# Mutations in a minibinder against a fungal-type protein kinase domain-containing protein from Polyporaceae

Target sequence: MAISADAFENGYLLQPGTIFAALCDTGDLGKYHWLLYLCITRRTGYKFHATNQMGSIPWKYEYGPWDGPQSQRCITLTPIGRVEDWGVRSPQACVDDLHSILRNIPLTTPAVDKTTHDRFTCRTWFRAAIRKMDGMQKYVQCPDVDMLEEKLAKMAMAAELMNARDNALANPPTRIMKPTEFAAAWD

Starting binder sequence: SPEQDAADDAFLQSALLLTQLLLRVARGEDTDPENVERVRSADWDAIDERLEAIYDDVAAGMR

Predicted structure:
Amino acid sequence: MAISADAFENGYLLQPGTIFAALCDTGDLGKYHWLLYLCITRRTGYKFHATNQMGSIPWKYEYGPWDGPQSQRCITLTPIGRVEDWGVRSPQACVDDLHSILRNIPLTTPAVDKTTHDRFTCRTWFRAAIRKMDGMQKYVQCPDVDMLEEKLAKMAMAAELMNARDNALANPPTRIMKPTEFAAAWD
Amino acid sequence: SPEQDAADDAFLQSALLLTQLLLRVARGEDTDPENVERVRSADWDAIDERLEAIYDDVAAGMR
């Protein structure tokens, strides 16, 4: 049975063309897997991330269809941007363009992050992705990636800790978060 | 503010450790009476209220 976007708290934010930060459970409290999610319909979208499958493979860039809102591992989806000309191009053209940008991000720790992040991870890839889109003035505007990362992680940790204490938490729903001040669509 | 951010960080770290302990106690993996009492005596409602404040602080700059 399909779940309507209206069934989620803040479900109205699941708008086609919106780009979300997705923070997903890793099995360890306080540690997350970081992804970008492009909402295509209320029930479909595409994920974009760097992954090493919890250390079982070398790091690779991966993208594809993914139902973030109903994912059992997704803790939070936070709107951080938008495809500005959504509705002018086909959904697949928008996916292809975002993919063409993100596939070229090096799978190494960004030079600006080497003093504060000791190794390459999905999180440092996410930071590079945000900087790339901000620098191109396309999709996501974010002048301070450190503040965005910090805010997203705090919200996900608070949500995760609340979920852990609720005895009904076998499969907590993905939480659709309100926008933060630290990232937005371009005008 | 940096002061509020630091306080939130310290609180979140403490809440994380206490929640990890709660889970070990609930699973029977930690049976130390001192740890059981620490989990039992914690003010979980106050902890949750503060977690909710952090969770709900998402739109402060948009107002």
């Amino acid at each position: 049975m399909a779940i309507s976007a209206d069934a989620f708290e803040n479900g109205y934010l699941l708008q086609p063309g919106t780009i979300f930060a997705a923070l997903c459970d890793t099995g360890d409290l306080g540690k997350y897997h970081w992804l970008l999610y492009l909402c295509i319909t209320r029930r479909t979208g595409y994920k974009f991330h760097a992954t090493n499958q919890m250390g079982s493979i070398p790091w690779k860039y991966e993208y594809g269809p993914w139902d973030g809102p109903q994912s059992q591992r997704c803790i939070t989806l936070t709107p951080i941007g938008r495809v500005e000309d959504w509705g002018v191009r086909s959904p697949q053209a928008c996916v292809d363009d975002l993919h063409s940008i993100l596939r070229n991000i090096p799978l190494t720790t960004p030079a600006v992050d080497k003093t504060t992040h000791d190794r390459f991870t999905c999180r440092t890839w996410f930071r590079a992705a945000i900087r790339k889109m901000d620098g191109m003035q396309k999709y996501v505007q974010c002048p301070d990636v450190d503040m965005l990362e910090e805010k997203l992680a705090k919200m996900a940790m608070a949500a995760e800790l609340m979920n852990a204490r609720d005895n009904a938490l076998a499969n907590p729903p993905t939480r659709i978060m309100k926008p933060t001040e630290f990232a937005a669509a371009w005008d | 503010s940096p002061e509020q951010d630091a306080a939130d960080d310290a609180f979140l770290q403490s809440a994380l450790l206490l929640t990890q302990l709660l889970l070990r106690v609930a699973r029977g993996e930690d049976t130390d009476p001192e740890n059981v009492e620490r989990v039992r005596s914690a003010d979980w409602d106050a902890i949750d209220e503060r977690l909710e404040a952090i969770y709900d602080d998402v739109a402060a700059g948009m107002r």

All structures and binding outcomes here were predicted from models of the complex, not measured.

## Round 1: p.Leu16Thr

With p.Leu16Thr, predicted affinity fell far below that of the starting binder, which remained the incumbent. Leu16, in the binder's first helix, had rested against target Leu29. The mutant could not be placed reliably, suggesting that small, polar threonine was a poor substitute at this hydrophobic contact.

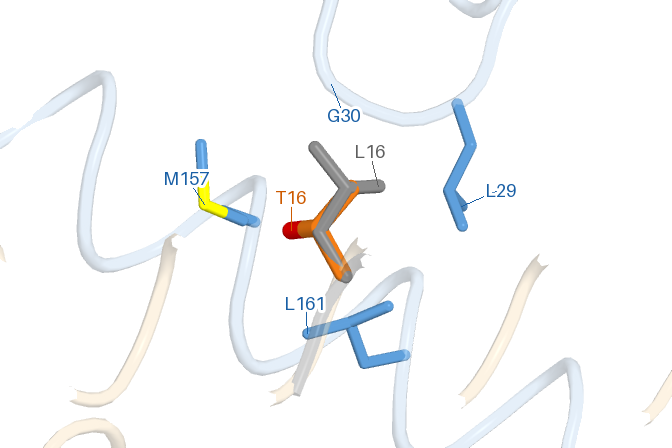
The p.Leu16Thr site near target Leu29, Gly30, Met157 and Leu161, with the old side chain gray, the new one orange and target residues blue. In every panel, a dashed line is a polar contact in that particular model; only those that persist from model to model count as bonds in the text.

## Round 2: p.Val58Leu

Against the incumbent, p.Val58Leu won on predicted binding and was carried forward. In the binder's third helix, valine had touched only target Met155; the longer leucine also reached Lys151 and Lys154, whose hydrocarbon stems probably offered extra nonpolar surface. Elsewhere, binder Leu12 exchanged target Met157 for Ala158, Leu16 reached target Gly30, and Gln20 hydrogen-bonded to the target's Leu29 backbone.

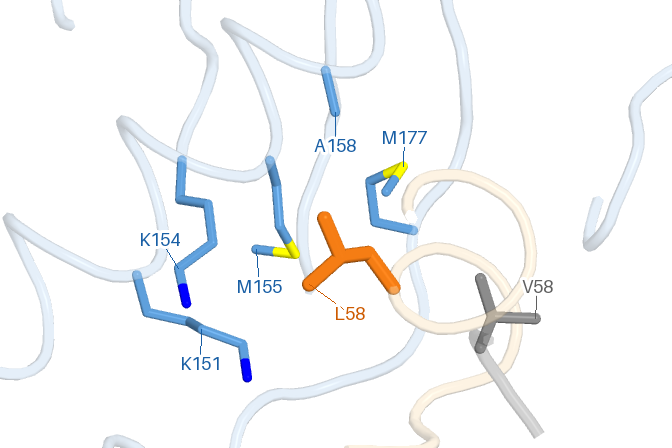
The p.Val58Leu site with target Lys151, Lys154 and Met155, the old binder overlaid on the new pose.

## Round 3: p.Glu52Asp

The p.Glu52Asp variant was predicted to bind less tightly than the incumbent and was dropped. Glu52, in the third helix, had lain against target Met162, which aspartate only grazed. Binder Ala59 also lost target Met177. With charge unchanged, the shorter reach was the likely cost.

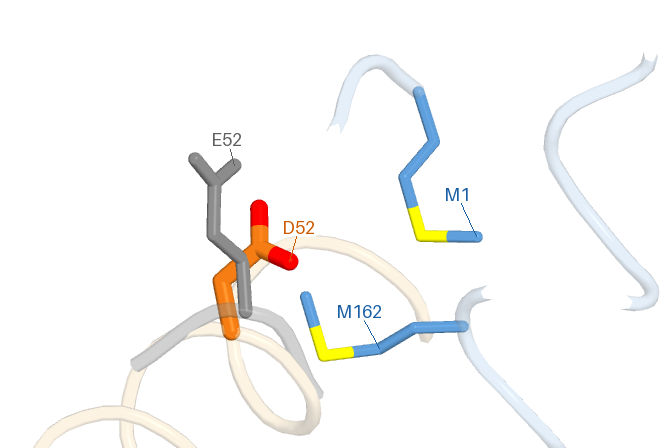
The p.Glu52Asp site with target Met1 and Met162.

## Round 4: p.Asp48Glu

After p.Asp48Glu, the binder showed a loss in computed affinity, and the incumbent stood. Asp48, in the third helix, had both nestled against target Arg165 and formed a salt bridge with it. Glutamate scarcely met the arginine, its extra methylene apparently misplacing the carboxylate.

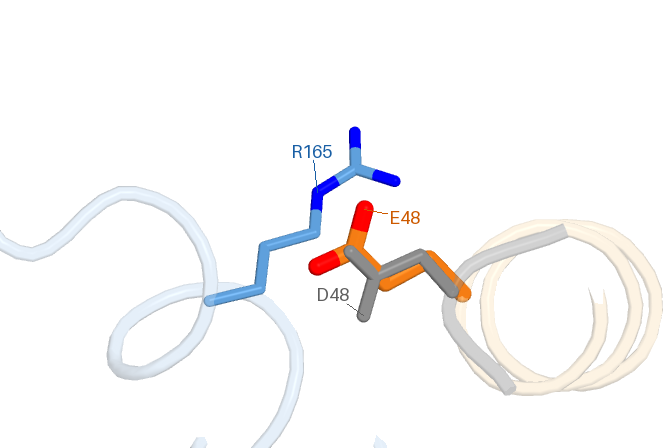
The p.Asp48Glu site with target Arg165.

## Round 5: p.Thr19Ile

When p.Thr19Ile was made, predicted binding was far poorer, and the mutation was discarded. Thr19, in the first helix, had touched target Leu29 and Leu161 and hydrogen-bonded to Arg165. Isoleucine kept only Leu161. Either the missing hydroxyl or the added bulk could have been responsible.

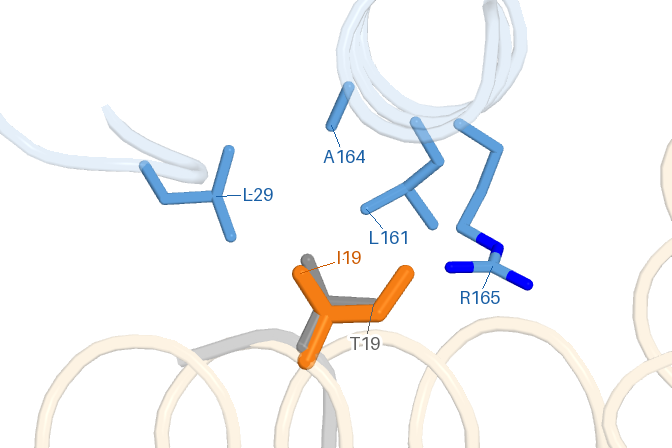
The p.Thr19Ile site with target Leu29, Leu161, Ala164 and Arg165.

## Round 6: p.Arg63Tyr

For p.Arg63Tyr, the verdict was that modelled binding improved, and the variant became the incumbent. Neither residue at the binder's C-terminus held a consistent contact with the target. The binder repositioned, and its Ala59 lost a backbone hydrogen bond to target Lys178. These contacts did not explain the gain.

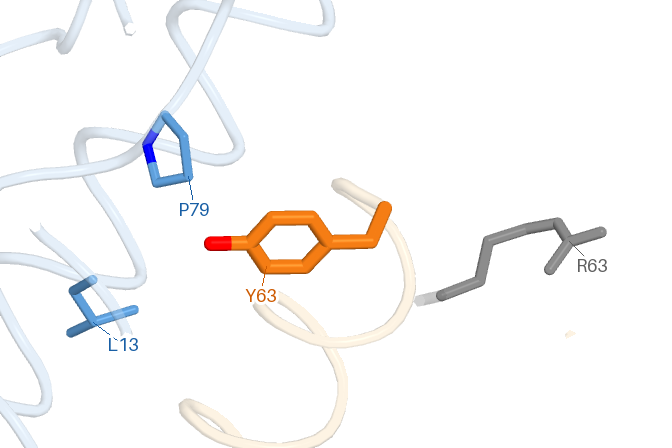
The p.Arg63Tyr site with target Leu13 and Pro79, the old binder overlaid on the new pose.

## Round 7: p.Ala59Glu

The p.Ala59Glu mutation lowered predicted affinity sharply and was not kept. Alanine, in the loop after the third helix, had merely brushed target Met155. Glutamate engaged Met177 and Lys178, but the binder sat differently. A larger, charged side chain may have fitted only by disturbing the wider interface.

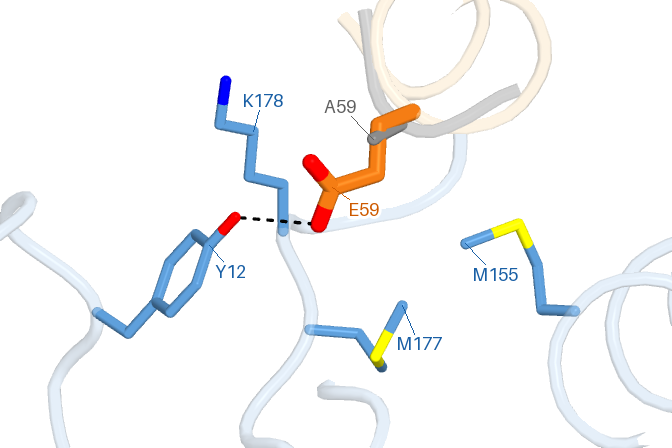
The p.Ala59Glu site with target Met155, Met177 and Lys178, the old binder overlaid on the new pose.

## Round 8: p.Leu51Ile

Against the incumbent, p.Leu51Ile tied on predicted binding and was not adopted. This third-helix position kept target Leu161 and Met162 but lost Ala158. Binder Gln13 gained target Met157, while Asp48 traded its salt bridge with target Arg165 for a hydrogen bond involving backbone. The hydrophobic patch seemed to accept either isomer.

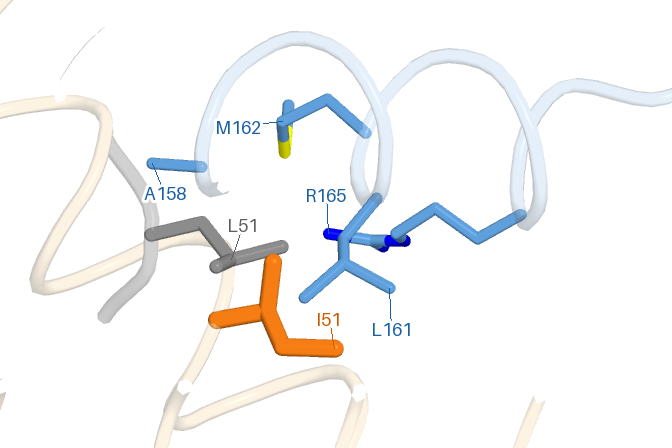
The p.Leu51Ile site with target Ala158, Leu161, Met162 and Arg165.

## Round 9: p.Leu12Glu

The p.Leu12Glu variant was predicted to bind far less tightly than the incumbent and was rejected. Leu12, in the first helix, had covered target Lys154 and Met157; with glutamate, no dependable binding mode emerged. Despite the lysine's charge, this spot probably called for a nonpolar partner.

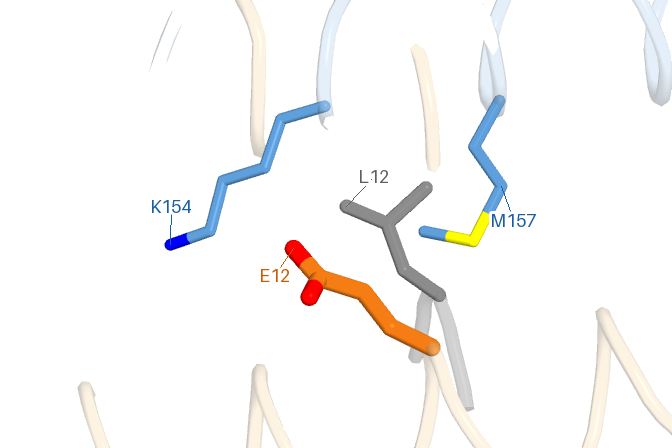
The p.Leu12Glu site with target Lys154 and Met157.

## Round 10: p.Tyr55Asp

After p.Tyr55Asp, the binder lost computed affinity, leaving the incumbent in place. Tyr55, in the third helix, had lain against target Met155 and Ala159. Aspartate instead met Met162 and formed a salt bridge with Arg175. Binder Asp56 gained a hydrogen bond with target Lys178, and Tyr63 reached target Arg42 and Ile176. These additions apparently could not replace the ring.

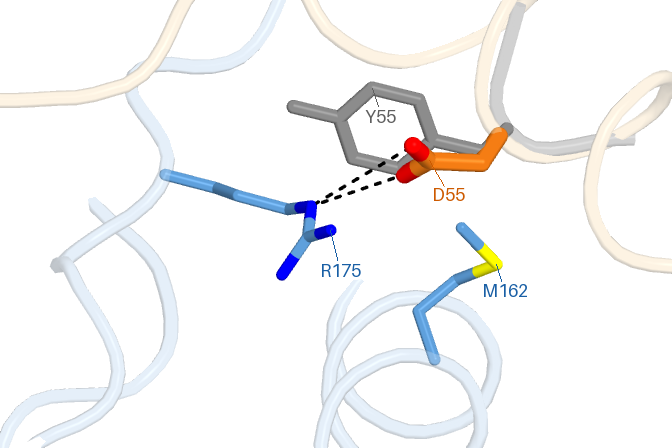
The p.Tyr55Asp site with target Met162 and Arg175, the old binder overlaid on the new pose.

## Round 11: p.Tyr55Ile

When p.Tyr55Ile was made, binding was expected to be poorer, so tyrosine stayed. Isoleucine kept target Ala159, lost Met155 and gained Ala158 and Met177 as the binder moved. Together with the aspartate result, this suggested that tyrosine's size or flat shape mattered beyond hydrophobicity alone.

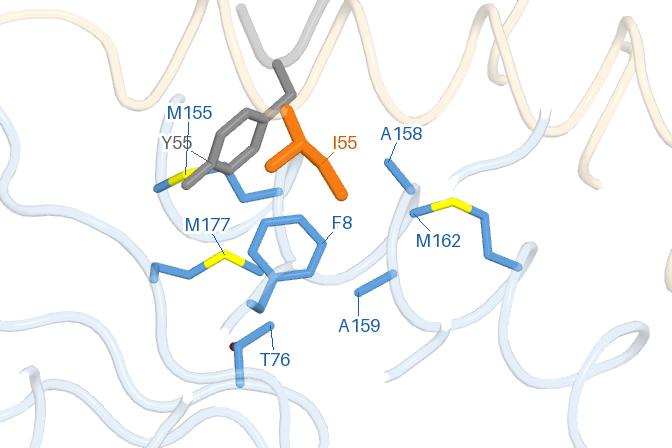
The p.Tyr55Ile site with target residues including Met155, Ala158, Ala159 and Met177.

## Round 12: p.Leu23Ile

For p.Leu23Ile, modelled binding held steady, and leucine was retained. This first-helix residue had leaned on target Leu29, which isoleucine only skimmed. That contact seemed to contribute little.

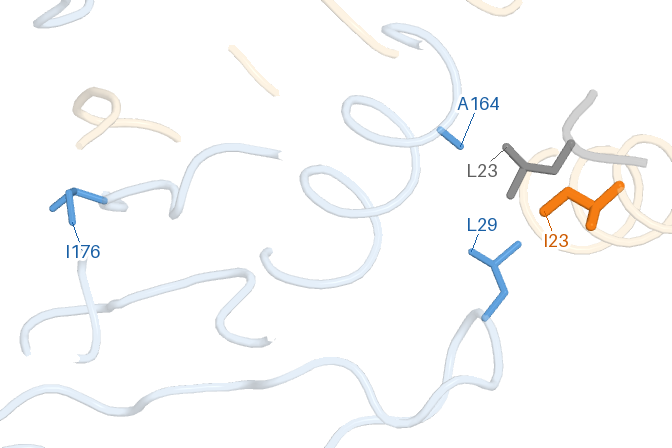
The p.Leu23Ile site with target Leu29, Ala164 and Ile176.

## Round 13: p.Arg27Asn

The p.Arg27Asn mutation neither raised nor lowered predicted affinity and was set aside. Neither side chain at this first-helix position engaged the target persistently, so the lost charge probably had no partner there.

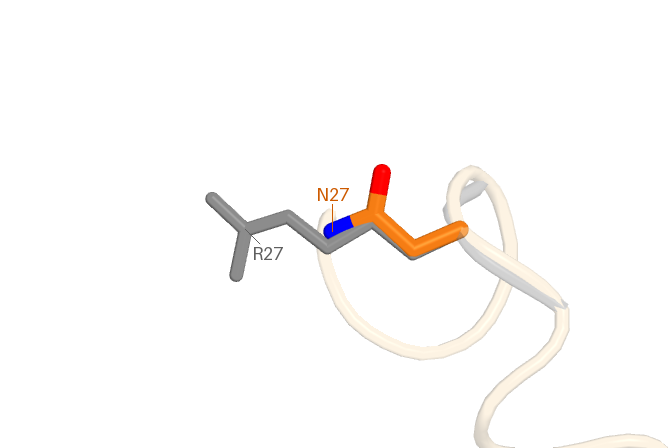
The p.Arg27Asn site, with the old binder overlaid on the new pose and no target residue near enough to draw.

## Round 14: p.Tyr63Phe

Against the incumbent, p.Tyr63Phe drew level on predicted binding and was not taken up. Where tyrosine had lacked a consistent partner, phenylalanine met target Leu14, Pro69 and Gln70 and made a main-chain hydrogen bond with Thr174. Binder Leu58 lost target Lys154. The terminal residue's hydroxyl appeared dispensable.

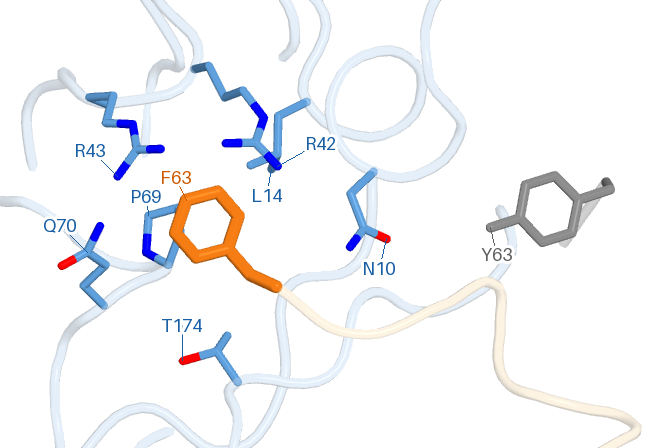
The p.Tyr63Phe site with target Leu14, Pro69, Gln70 and Thr174, the old binder overlaid on the new pose.

## Round 15: p.Arg27Ser

The p.Arg27Ser variant was predicted to bind about as tightly as the incumbent, which stood. Serine, like arginine and asparagine, found no lasting target partner, consistent with a position outside the interface.

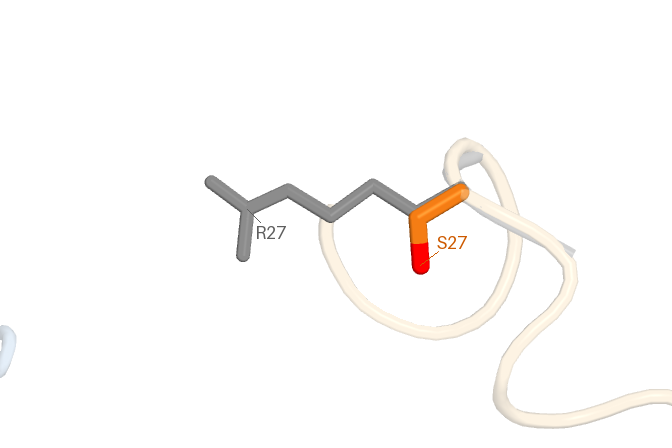
The p.Arg27Ser site, with the old binder overlaid on the new pose and no target residue in range.

## Round 16: p.Asp48Trp

After p.Asp48Trp, the binder gained computed affinity and became the incumbent. Tryptophan gave up the salt bridge and lay against target Arg165. An indole can cover arginine's stem or attract its cation, so close contact, which glutamate had lacked, plausibly mattered more than negative charge. Binder Leu23 also gained target Leu169, while Leu58 lost target Lys154.

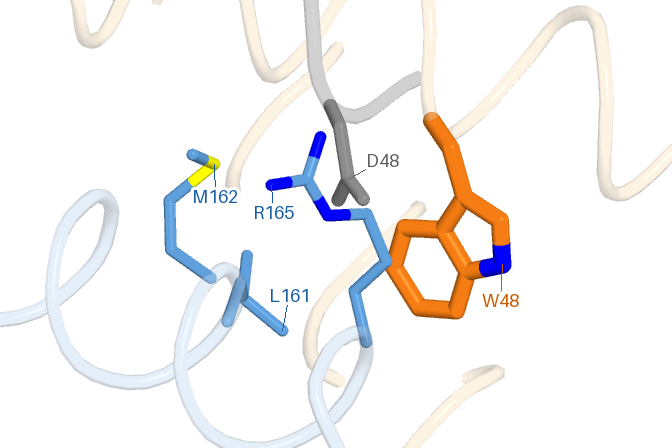
The p.Asp48Trp site with target Leu161, Met162 and Arg165.

## Round 17: p.Asp57Gln

When p.Asp57Gln was made, predicted binding was comparable, and aspartate stayed. Both residues at this third-helix position hydrogen-bonded with target Lys178 through backbone, which probably made the side chain's charge unimportant.

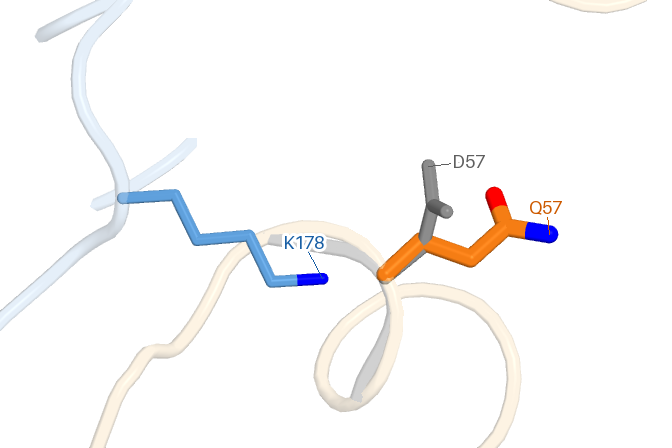
The p.Asp57Gln site with target Lys178.

## Round 18: p.Asp57Ser

For p.Asp57Ser, modelled binding was essentially unchanged, and the incumbent remained. The backbone hydrogen bond with target Lys178 survived again, suggesting that side-chain length mattered little too.

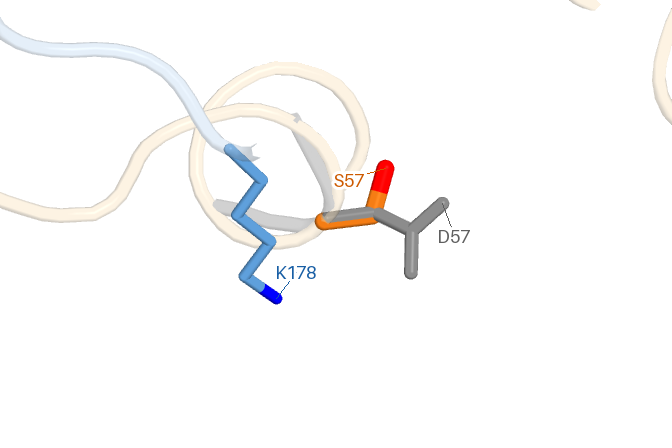
The p.Asp57Ser site with target Lys178.

## The p.Asp48Trp/p.Val58Leu/p.Arg63Tyr binder

The best design combined these mutations and was predicted to bind far better than the starting binder, with a confidently modelled interface.

Final sequence: SPEQDAADDAFLQSALLLTQLLLRVARGEDTDPENVERVRSADWDAIWERLEAIYDDLAAGMY

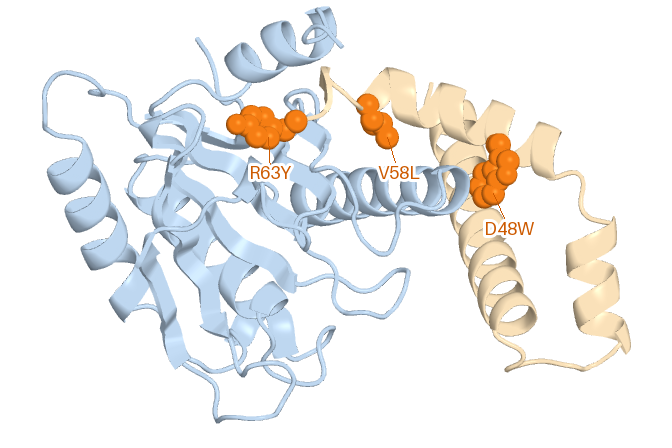
The final complex, with the target pale blue, the binder pale orange and side chains that differ from the start as orange spheres.

## What the predictions favored

On the binder's first helix, the predictions favored leucines at 12 and 16, against target Lys154, Ala158, Leu29 and Met157. They also preferred compact Thr19 beside target Leu29 and Leu161, although its hydrogen bond to Arg165 was absent from the final model.

On the third helix, they favored tryptophan at 48 against target Arg165, leucine or isoleucine at 51 over Leu161 and Met162, and glutamate at 52, long enough to reach Met162 and, in the final model, Arg165. Tyrosine suited 55, spanning target Ala158, Ala159, Met162, Arg175 and Met177, and leucine suited 58, against Met155.

In the tail, they preferred small Ala59 and an aromatic residue at 63. In the final model, binder residues 60 to 62 formed a strand with backbone hydrogen bonds to target Ile176, and Tyr63 rested against target Leu14, Pro69 and Gln70. Binder positions 23, 27 and 57 tolerated the substitutions tried.

The predictions argued most strongly against polar replacements for binder Leu12 and Leu16, isoleucine at 19 and glutamate at 59. They also disfavored removing the ring at 55, shortening Glu52 or lengthening the acid at 48. Near this target's lysines and arginines, a well-fitting nonpolar or aromatic side chain was generally favored over an added negative charge.